The target is an HRDC domain-containing protein from Flavobacterium.

Target sequence: MNIKVFNIRLDKDNCDNDQNLMNAFLDSVEVKFTSTNFVTTGTVDFWSAVVFYDLRKDISKQTETIELNEKENAIFTALKLWRNDLAQKKGWSSFRICHNSHLISIAKENPQSIDELKKVKGFGESRTINYGEDIIAVLNSF

Starting binder sequence: SLKTRVQILADFAQSNFSRFKAAAEAKGNQELLARYDEALDNVFSSYGLDPGAEISQEKFESVLRELEELRDEYFALLNQ

Backbone model:
Amino acid sequence: MNIKVFNIRLDKDNCDNDQNLMNAFLDSVEVKFTSTNFVTTGTVDFWSAVVFYDLRKDISKQTETIELNEKENAIFTALKLWRNDLAQKKGWSSFRICHNSHLISIAKENPQSIDELKKVKGFGESRTINYGEDIIAVLNSF
Amino acid sequence: SLKTRVQILADFAQSNFSRFKAAAEAKGNQELLARYDEALDNVFSSYGLDPGAEISQEKFESVLRELEELRDEYFALLNQ
């Protein structure tokens, strides 16, 4: 349990900036609760907020949908069928071969060679050696 | 040599898949098996669990919990 204090001045010139600083901090941590008091000094009025927080769990989960055009979607579908068929034959889960996110990257980048495929995220030496010829063959049908 | 956190998660997920596959095939439920397979892929894709990625202990524990919950959910669905 950690504590941080913010003062949000109410005048037009400072209010937005002070709020933006506090909001950026709230977005970066797991807020447990806050306690706020209104403070007046005769010259400056502000909210004093005490934020009780824990460090945010490092859960970077991608929730954005990557849009594929018609050709890219056809490529992705073909690659997914290839991967899922191979996984079924091996008795493996599909992610053990590669992830949907990797196949989406391949469909968008459309590598034309093994050397280009190696540069796709998640396709290093090992996956390229194991699957590269099959993947390029799928891409060549488009 | 020592496994990375991502390798530990992958091995755990593969083990859960193998157990579920055997159970699902014994009941003839290929549709639920395919749904579980897709759900596992979605976990690895959405968290960016690429080979060689380094992840924090906190992220490792969160993903591990999600994989456990997913396994338990699918076994419950299979056994209805």

Every structure and binding effect here is inferred by computation, not observed.

We begin with the starting binder as our template, and the candidate Phe17→Ile + Lys21→Gly. In the first helix, Phe17 rests against the target's Trp92 and Ser93, while Lys21 grazes its Gly91. Against the target, the pair makes for a far worse predicted binder. Ile17 only brushes Ser93, and Gly21 has no steady contact. Losing the ring beside Trp92 probably hurts, though glycine may also loosen the helix.

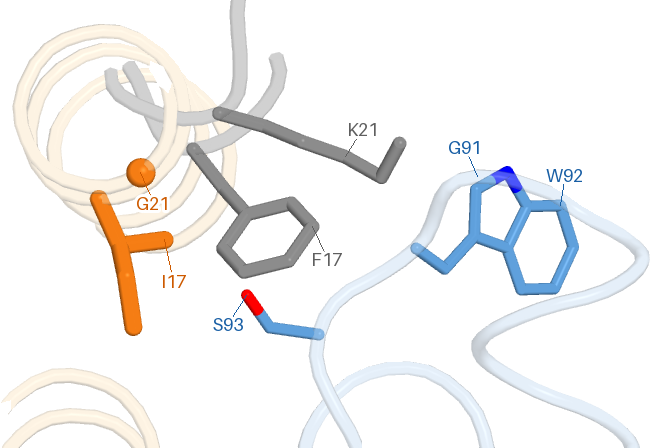
Phe17→Ile + Lys21→Gly near the target's Gly91, Trp92 and Ser93, with old side chains gray, new ones orange and target residues blue. Throughout, dashed lines are the polar contacts of just the one model drawn; the description keeps to bonds found in a majority of the models.

Next comes Asp37→Glu + Pro51→Lys. Asp37, in the second helix, hydrogen-bonds to the target's Ser94, and Pro51, in a loop, leans on its Arg127. These substitutions may render the binder far less potent than the template in the prediction. No reliable bound arrangement emerges. Glutamate could be too long for the Ser94 site, and lysine brings positive charge toward an arginine.

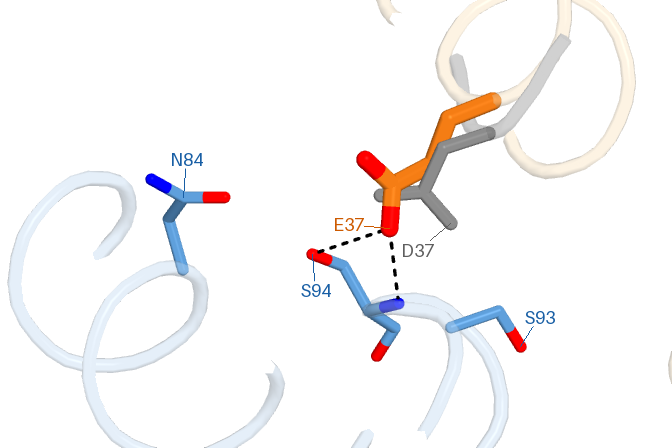
Asp37→Glu beside the target's Asn84, Ser93 and Ser94.

Now take Phe17→Ile + Phe44→Ile, replacing the ring against the target's Trp92 and the ring against its Phe95 and His99. Next to the template, this variant is predicted to bind far worse. The model cannot place it with confidence. Isoleucine is hydrophobic too, but presumably lacks the broad face these aromatic partners suit.

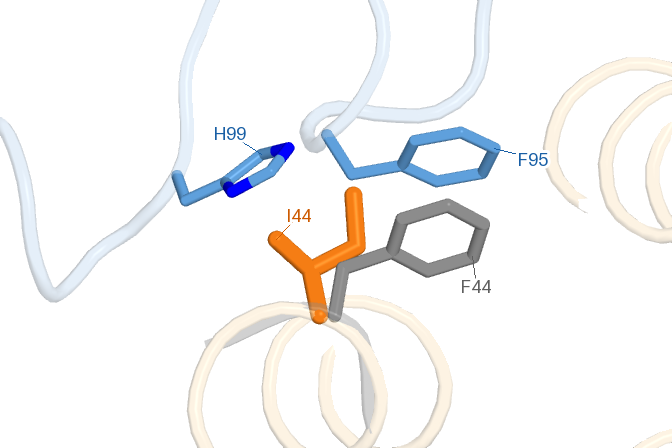
Phe44→Ile, overlaid on the template's pose, with the target's Phe95 and His99.

In Ala10→Tyr + Ser46→Gln + Lys59→Ser, Ala10 starts out grazing the target's Phe95, Ser46 meets its Lys61 and the backbone of its Gln62, and Lys59 lies against its Asp58. The combination makes for a far worse modelled binder. Its position on the target is uncertain, so we can only suspect that tyrosine crowds Phe95.

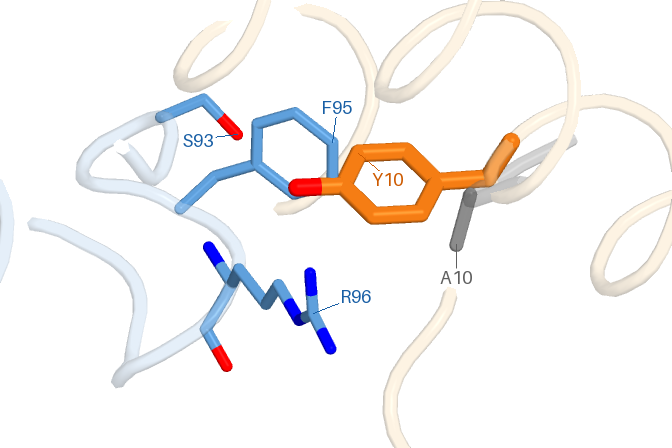
Ala10→Tyr, overlaid on the template's pose, near the target's Ser93, Phe95 and Arg96.

Ala10→Leu + Phe17→Leu changes the binder's alanine near the target's Phe95 and its ring against Trp92. This may leave the binder far less potent than the template, by computation. Again there is no dependable pose. Extra bulk at position 10 or the missing ring at 17 could be responsible.

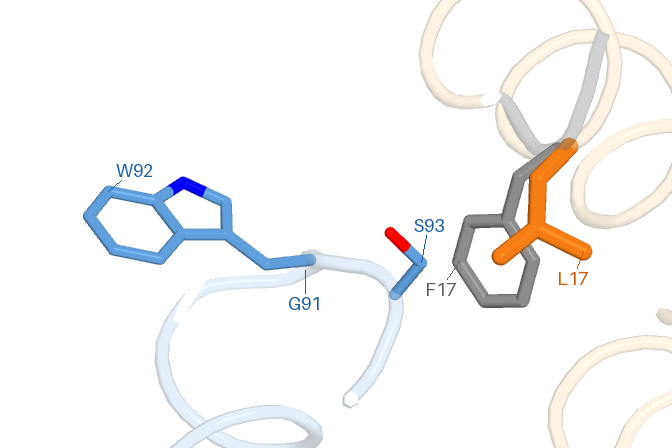
Phe17→Leu, overlaid on the template's pose, with the target's Gly91, Trp92 and Ser93.

We turn to Glu38→Phe + Glu66→Asp. Glu38 forms a salt bridge with the target's Lys80 and a hydrogen bond with its Asn100; Glu66, in the third helix, pairs with its Lys61. Compared with the template, the variant is expected to bind far worse. The binder shifts, Phe38 just skims Asn100, and Asp66 has no lasting partner. The lost charge pairs are a likely cause.

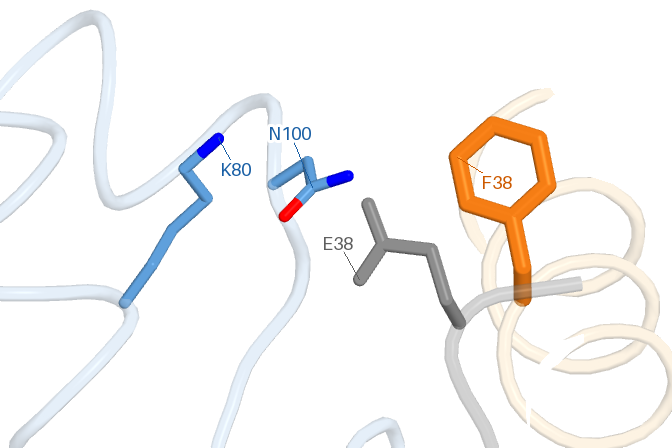
Glu38→Phe beside the target's Lys80 and Asn100.

Consider Asp41→Asn + Ser62→Arg. Asp41, in the second helix, makes a salt bridge with the target's Arg83, touches its His99 and hydrogen-bonds to its Asn100. Ser62 grazes the target's Ile59. The pair makes for a better predicted binder, and becomes our template.

Asn41 gives up the salt bridge, but hydrogen-bonds to the target's Ser94 and the backbone of Cys98 and Asn100, while nestling against Phe95, His99 and Asn100. The binder's Ala10 settles onto Phe95, and its Gln14 reaches Gly91 and Trp92. An amide can donate hydrogen bonds as well as accept them, which may suit this backbone-lined site. Arg62 still only grazes Ile59, so Asn41 is the likelier contributor, though it is not tested alone.

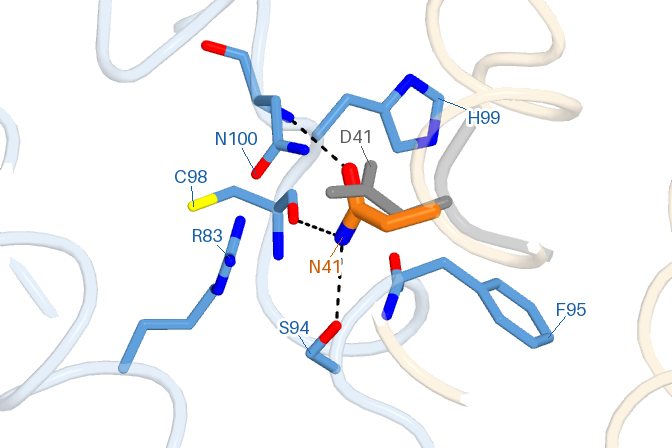
Asp41→Asn among the target's Arg83, Ser94, Phe95, Cys98, His99 and Asn100.

Then comes Asn41→Asp + Ser46→Asp. Asn41 holds the network we have just seen, and Ser46 meets the target's Lys61 and Gln62. These substitutions may make the binder less potent than the template, the model suggests. Asp41 regains Arg83 but loses Ser94, Phe95, Cys98 and His99, and Asp46 keeps Lys61 without the backbone bond to Gln62. This fits the amide network being worth more than the salt bridge, although position 46 may contribute.

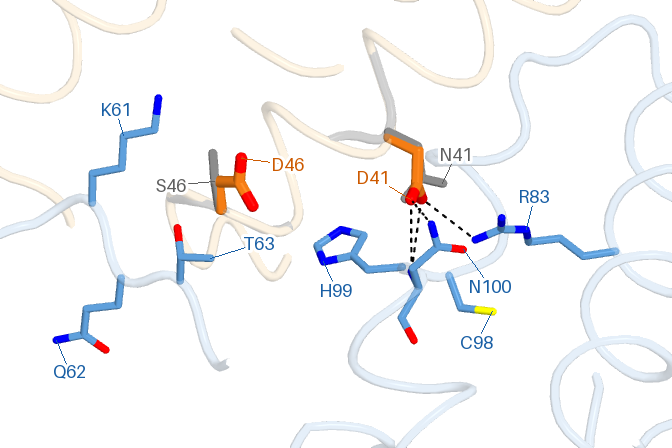
Asn41→Asp + Ser46→Asp, with the old binder overlaid on the new pose, near the target's Lys61, Gln62, Arg83, Cys98 and Asn100.

Glu38→Leu + Ser46→Asn + Lys59→Val alters the binder's links to the target's Lys80 and Asn100, to Lys61 and Gln62, and to Asp58 and Ile59, respectively. Next to the template, the variant binds far worse in the prediction. The pose moves, Leu38 and Asn46 merely brush the target's Asn100 and Thr63, and Val59 loses touch. Hydrophobic side chains probably cannot stand in for these polar links.

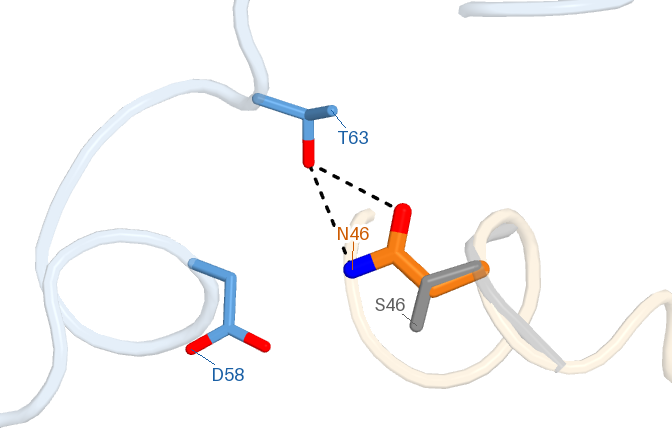
Ser46→Asn, with the old binder overlaid on the new pose, near the target's Asp58 and Thr63.

Now we have Asp37→Tyr + Phe44→Leu + Glu58→His. Asp37 hydrogen-bonds to the target's Ser93 and Ser94, Phe44 lies against its Phe95 and His99, and Glu58 pairs with its Arg56 and touches its Ile59. Together they make for a far worse computed binder. No trustworthy pose is found. Hydrogen bonds, aromatic packing and a salt bridge are all put at risk, and we cannot separate their effects.

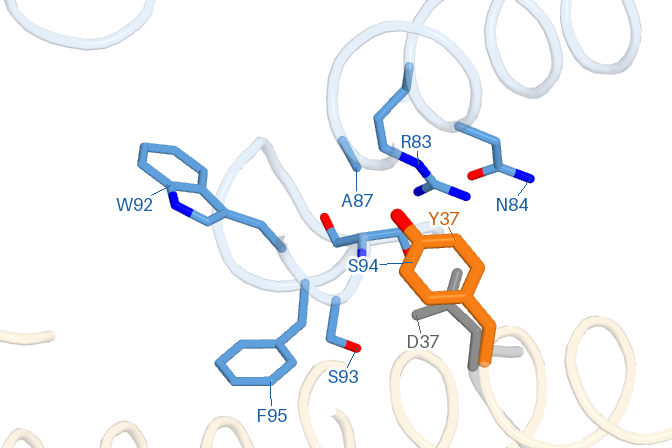
Asp37→Tyr, overlaid on the template's pose, near the target's Arg83, Trp92, Ser93 and Ser94.

In Glu25→Asp + Ser45→Asp + Glu73→Lys, neither glutamate has a steady target contact, while Ser45, in the second helix, hydrogen-bonds to the target's Ser101. These substitutions may render the binder more potent than the template, as modelled, and we carry all three forward.

Asp45 keeps the bonds to the side chain and backbone of Ser101 and adds packing against Ser101 and His99, while the binder's Ser46 lets go of the target's Lys61 and Gln62. The target's Ser101 sits near the start of a helix, where exposed backbone NH groups often welcome a carboxylate. That may explain the gain, though Asp25 and Lys73, still without steady contacts, could act indirectly.

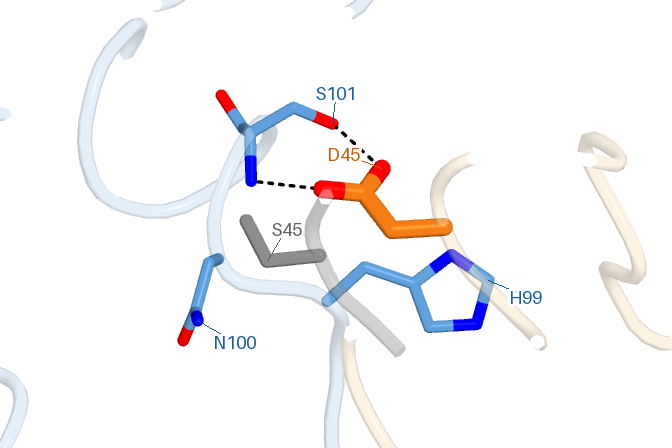
Ser45→Asp beside the target's His99, Asn100 and Ser101.

Next is Asp37→Tyr + Ser46→Ala + Arg62→Asp. Asp37 holds the target's Ser93 and Ser94, Ser46 now only skims its Lys61, and Arg62 has no steady partner. Relative to the template, the variant is predicted to bind far worse. It cannot be placed reliably. Since the other positions contribute so little contact, suspicion falls on the bulky ring replacing Asp37.

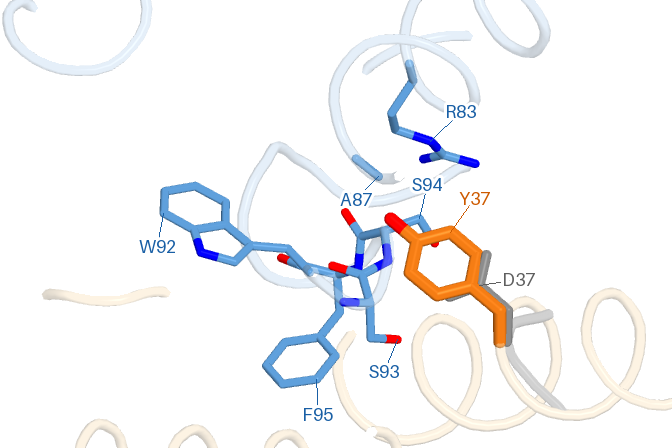
Asp37→Tyr, overlaid on the template's pose, with the target's Ala87, Trp92, Ser93 and Ser94.

Gln7→Glu + Arg65→Lys + Tyr74→Phe changes binder residues with no steady hold on the target. This makes for an essentially unchanged predicted binder, and the template stays. Phe74 grazes the target's Asp27, which also gains a salt bridge from the binder's Arg35. These peripheral contacts apparently add little.

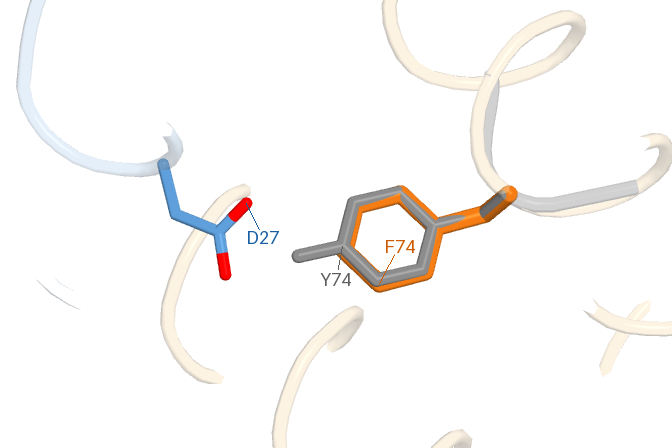
Tyr74→Phe, with the old binder overlaid on the new pose, near the target's Asp27.

With Ala10→Tyr + Ala13→Met + Glu38→Ser, we replace both alanines lying against the target's Phe95, and the glutamate linked to its Lys80 and Asn100. The binder may become far less potent than the template, according to the model. No convincing pose results. The larger side chains plausibly crowd Phe95, and serine cannot make the salt bridge.

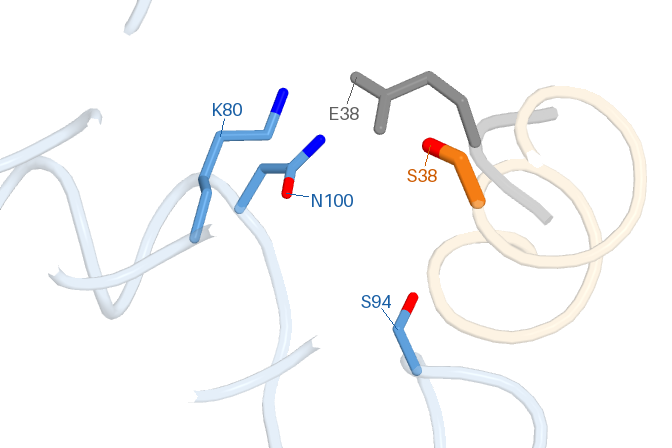
Glu38→Ser, overlaid on the template's pose, near the target's Lys80, Ser94 and Asn100.

Take Asn41→Thr + Leu49→Thr. Asn41 bonds to the target's Ser94, Cys98 and Asn100 and touches its Phe95 and His99, while Leu49, in a loop, brushes His99. Beside the template, this variant is expected to bind far worse. The binder shifts, and Thr41 is left with a hydrogen bond to the Phe95 backbone; Thr49 still brushes His99. Threonine is probably too short to reproduce the amide's network.

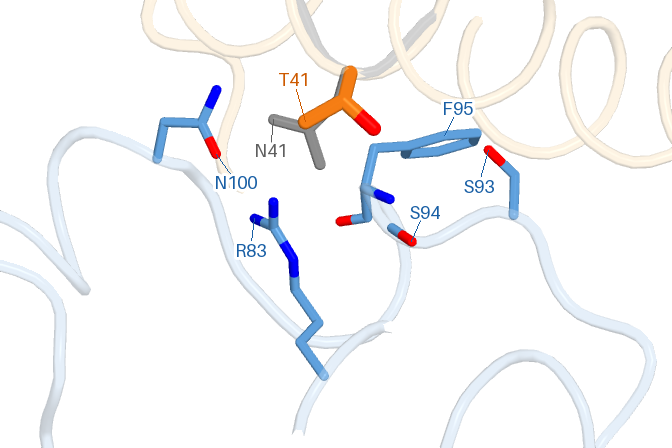
Asn41→Thr, with the old binder overlaid on the new pose, near the target's Ser94, Phe95 and Asn100.

In Asp37→Lys + Leu40→Met, Asp37 is again the partner of the target's Ser93 and Ser94, and Leu40 lightly touches its Ser93 and Phe95. The pair makes for a far worse modelled binder. The pose is unresolved. Lysine is long and cannot accept hydrogen bonds as aspartate does, which is a plausible reason.

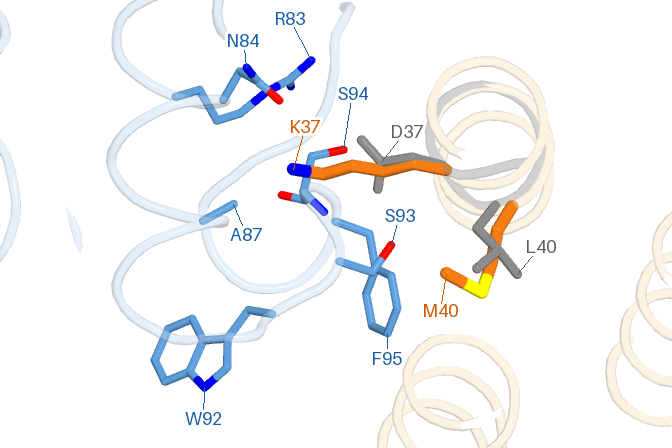
Asp37→Lys + Leu40→Met, overlaid on the template's pose, near the target's Arg83, Ser93, Ser94 and Phe95.

Asp37→Glu + Asn41→Gln + Leu49→Ile lengthens both residues that bond to the target's Ser94 and reshapes the leucine grazing its His99. In the prediction, this may render the binder far less potent than the template. The model finds no secure placement. The carboxylate and amide are both retained, which suggests that reach matters here as much as chemistry.

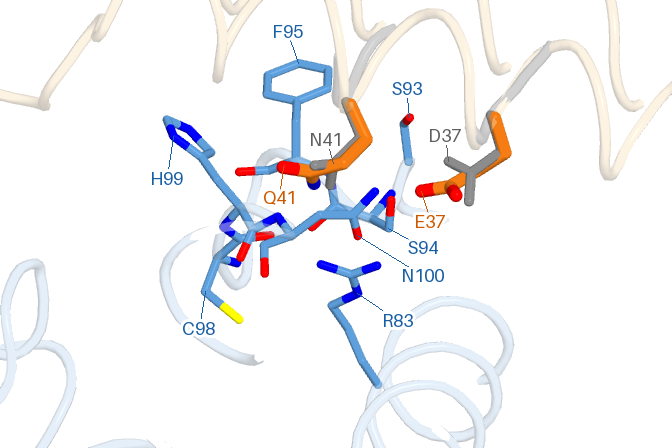
Asp37→Glu + Asn41→Gln, overlaid on the template's pose, near the target's Ser93, Ser94, Cys98 and Asn100.

Now look at Ala10→Leu + Phe17→Tyr, where Ala10 rests on the target's Phe95 and Phe17 on its Trp92 and Ser93. Next to the template, the variant is computed to bind far worse. Yet both new residues keep those partners, and the binder's Leu40 also settles against Phe95. The contacts do not explain this result, but an aromatic ring at 17 is evidently no guarantee.

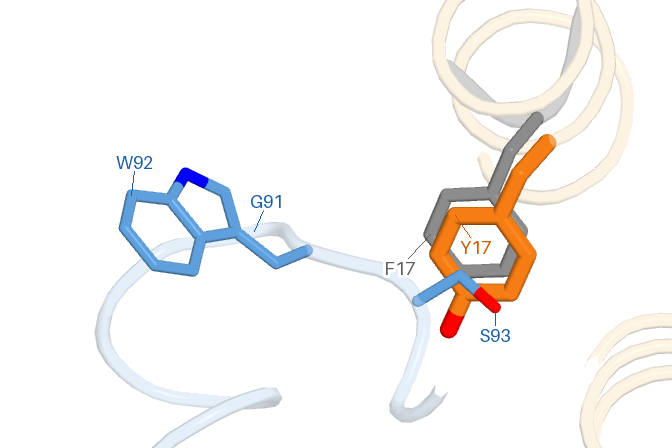
Phe17→Tyr beside the target's Gly91, Trp92 and Ser93.

Consider Gln14→His + Glu66→Arg. Gln14, in the first helix, hydrogen-bonds to the backbone of the target's Gly91 and Ser93 and lies against its Trp92 and Arg96; Glu66 no longer has a steady partner. The pair makes for a far worse predicted binder. The pose shifts, His14 contacts only Arg96, and Arg66 stays unengaged. A rigid imidazole probably cannot span the backbone groups that glutamine reaches.

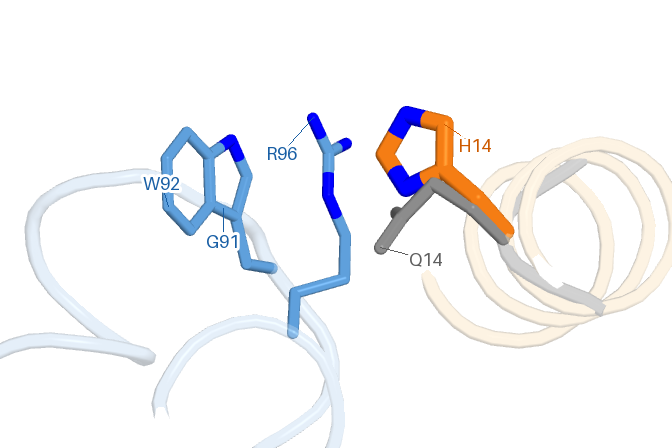
Gln14→His, with the old binder overlaid on the new pose, near the target's Gly91, Trp92 and Arg96.

Our best design overall is therefore the template carrying Glu25→Asp + Asp41→Asn + Ser45→Asp + Ser62→Arg + Glu73→Lys. It is predicted to bind far better than the starting binder, with a confidently modelled interface.

Final binder sequence: SLKTRVQILADFAQSNFSRFKAAADAKGNQELLARYDEALNNVFDSYGLDPGAEISQEKFERVLRELEELRDKYFALLNQ

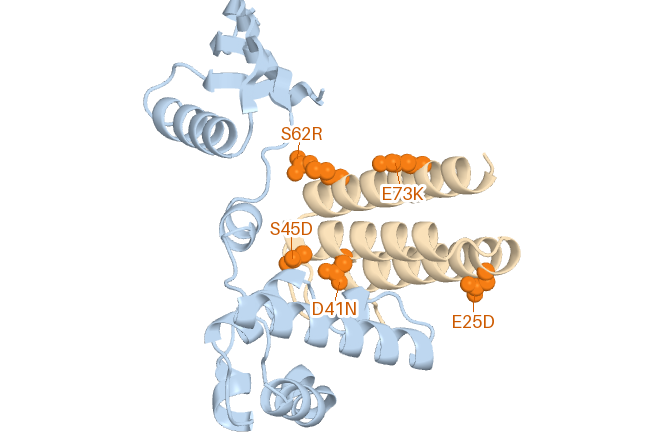
The final complex, with the target pale blue, the binder pale orange and the side chains that differ from the start as orange spheres.

So what does this target want? The predictions favor a binder whose first two helices fit closely along the target's stretch from Gly91 to Ser101. For packing, they favor the binder's Phe17 against Trp92, Phe44 against Phe95 and His99, and small alanines at 10 and 13 beside Phe95.

For hydrogen bonding, they favor side chains of just the right reach: the binder's Gln14 for the Gly91 and Ser93 backbone, Asp37 for Ser93 and Ser94, Asn41 for Ser94 and the Cys98 and Asn100 backbone, and Asp45 for Ser101. The binder's Glu38 and Asp50 add salt bridges to the target's Lys80 and Arg127.

Every candidate changes several residues, so lessons about single positions remain inferences. Still, the predictions argue against enlarging the binder's Ala10 or Asp37, replacing either phenylalanine, removing the charge at 38, or giving up the amides at 14 and 41, even when a salt bridge to the target's Arg83 is on offer.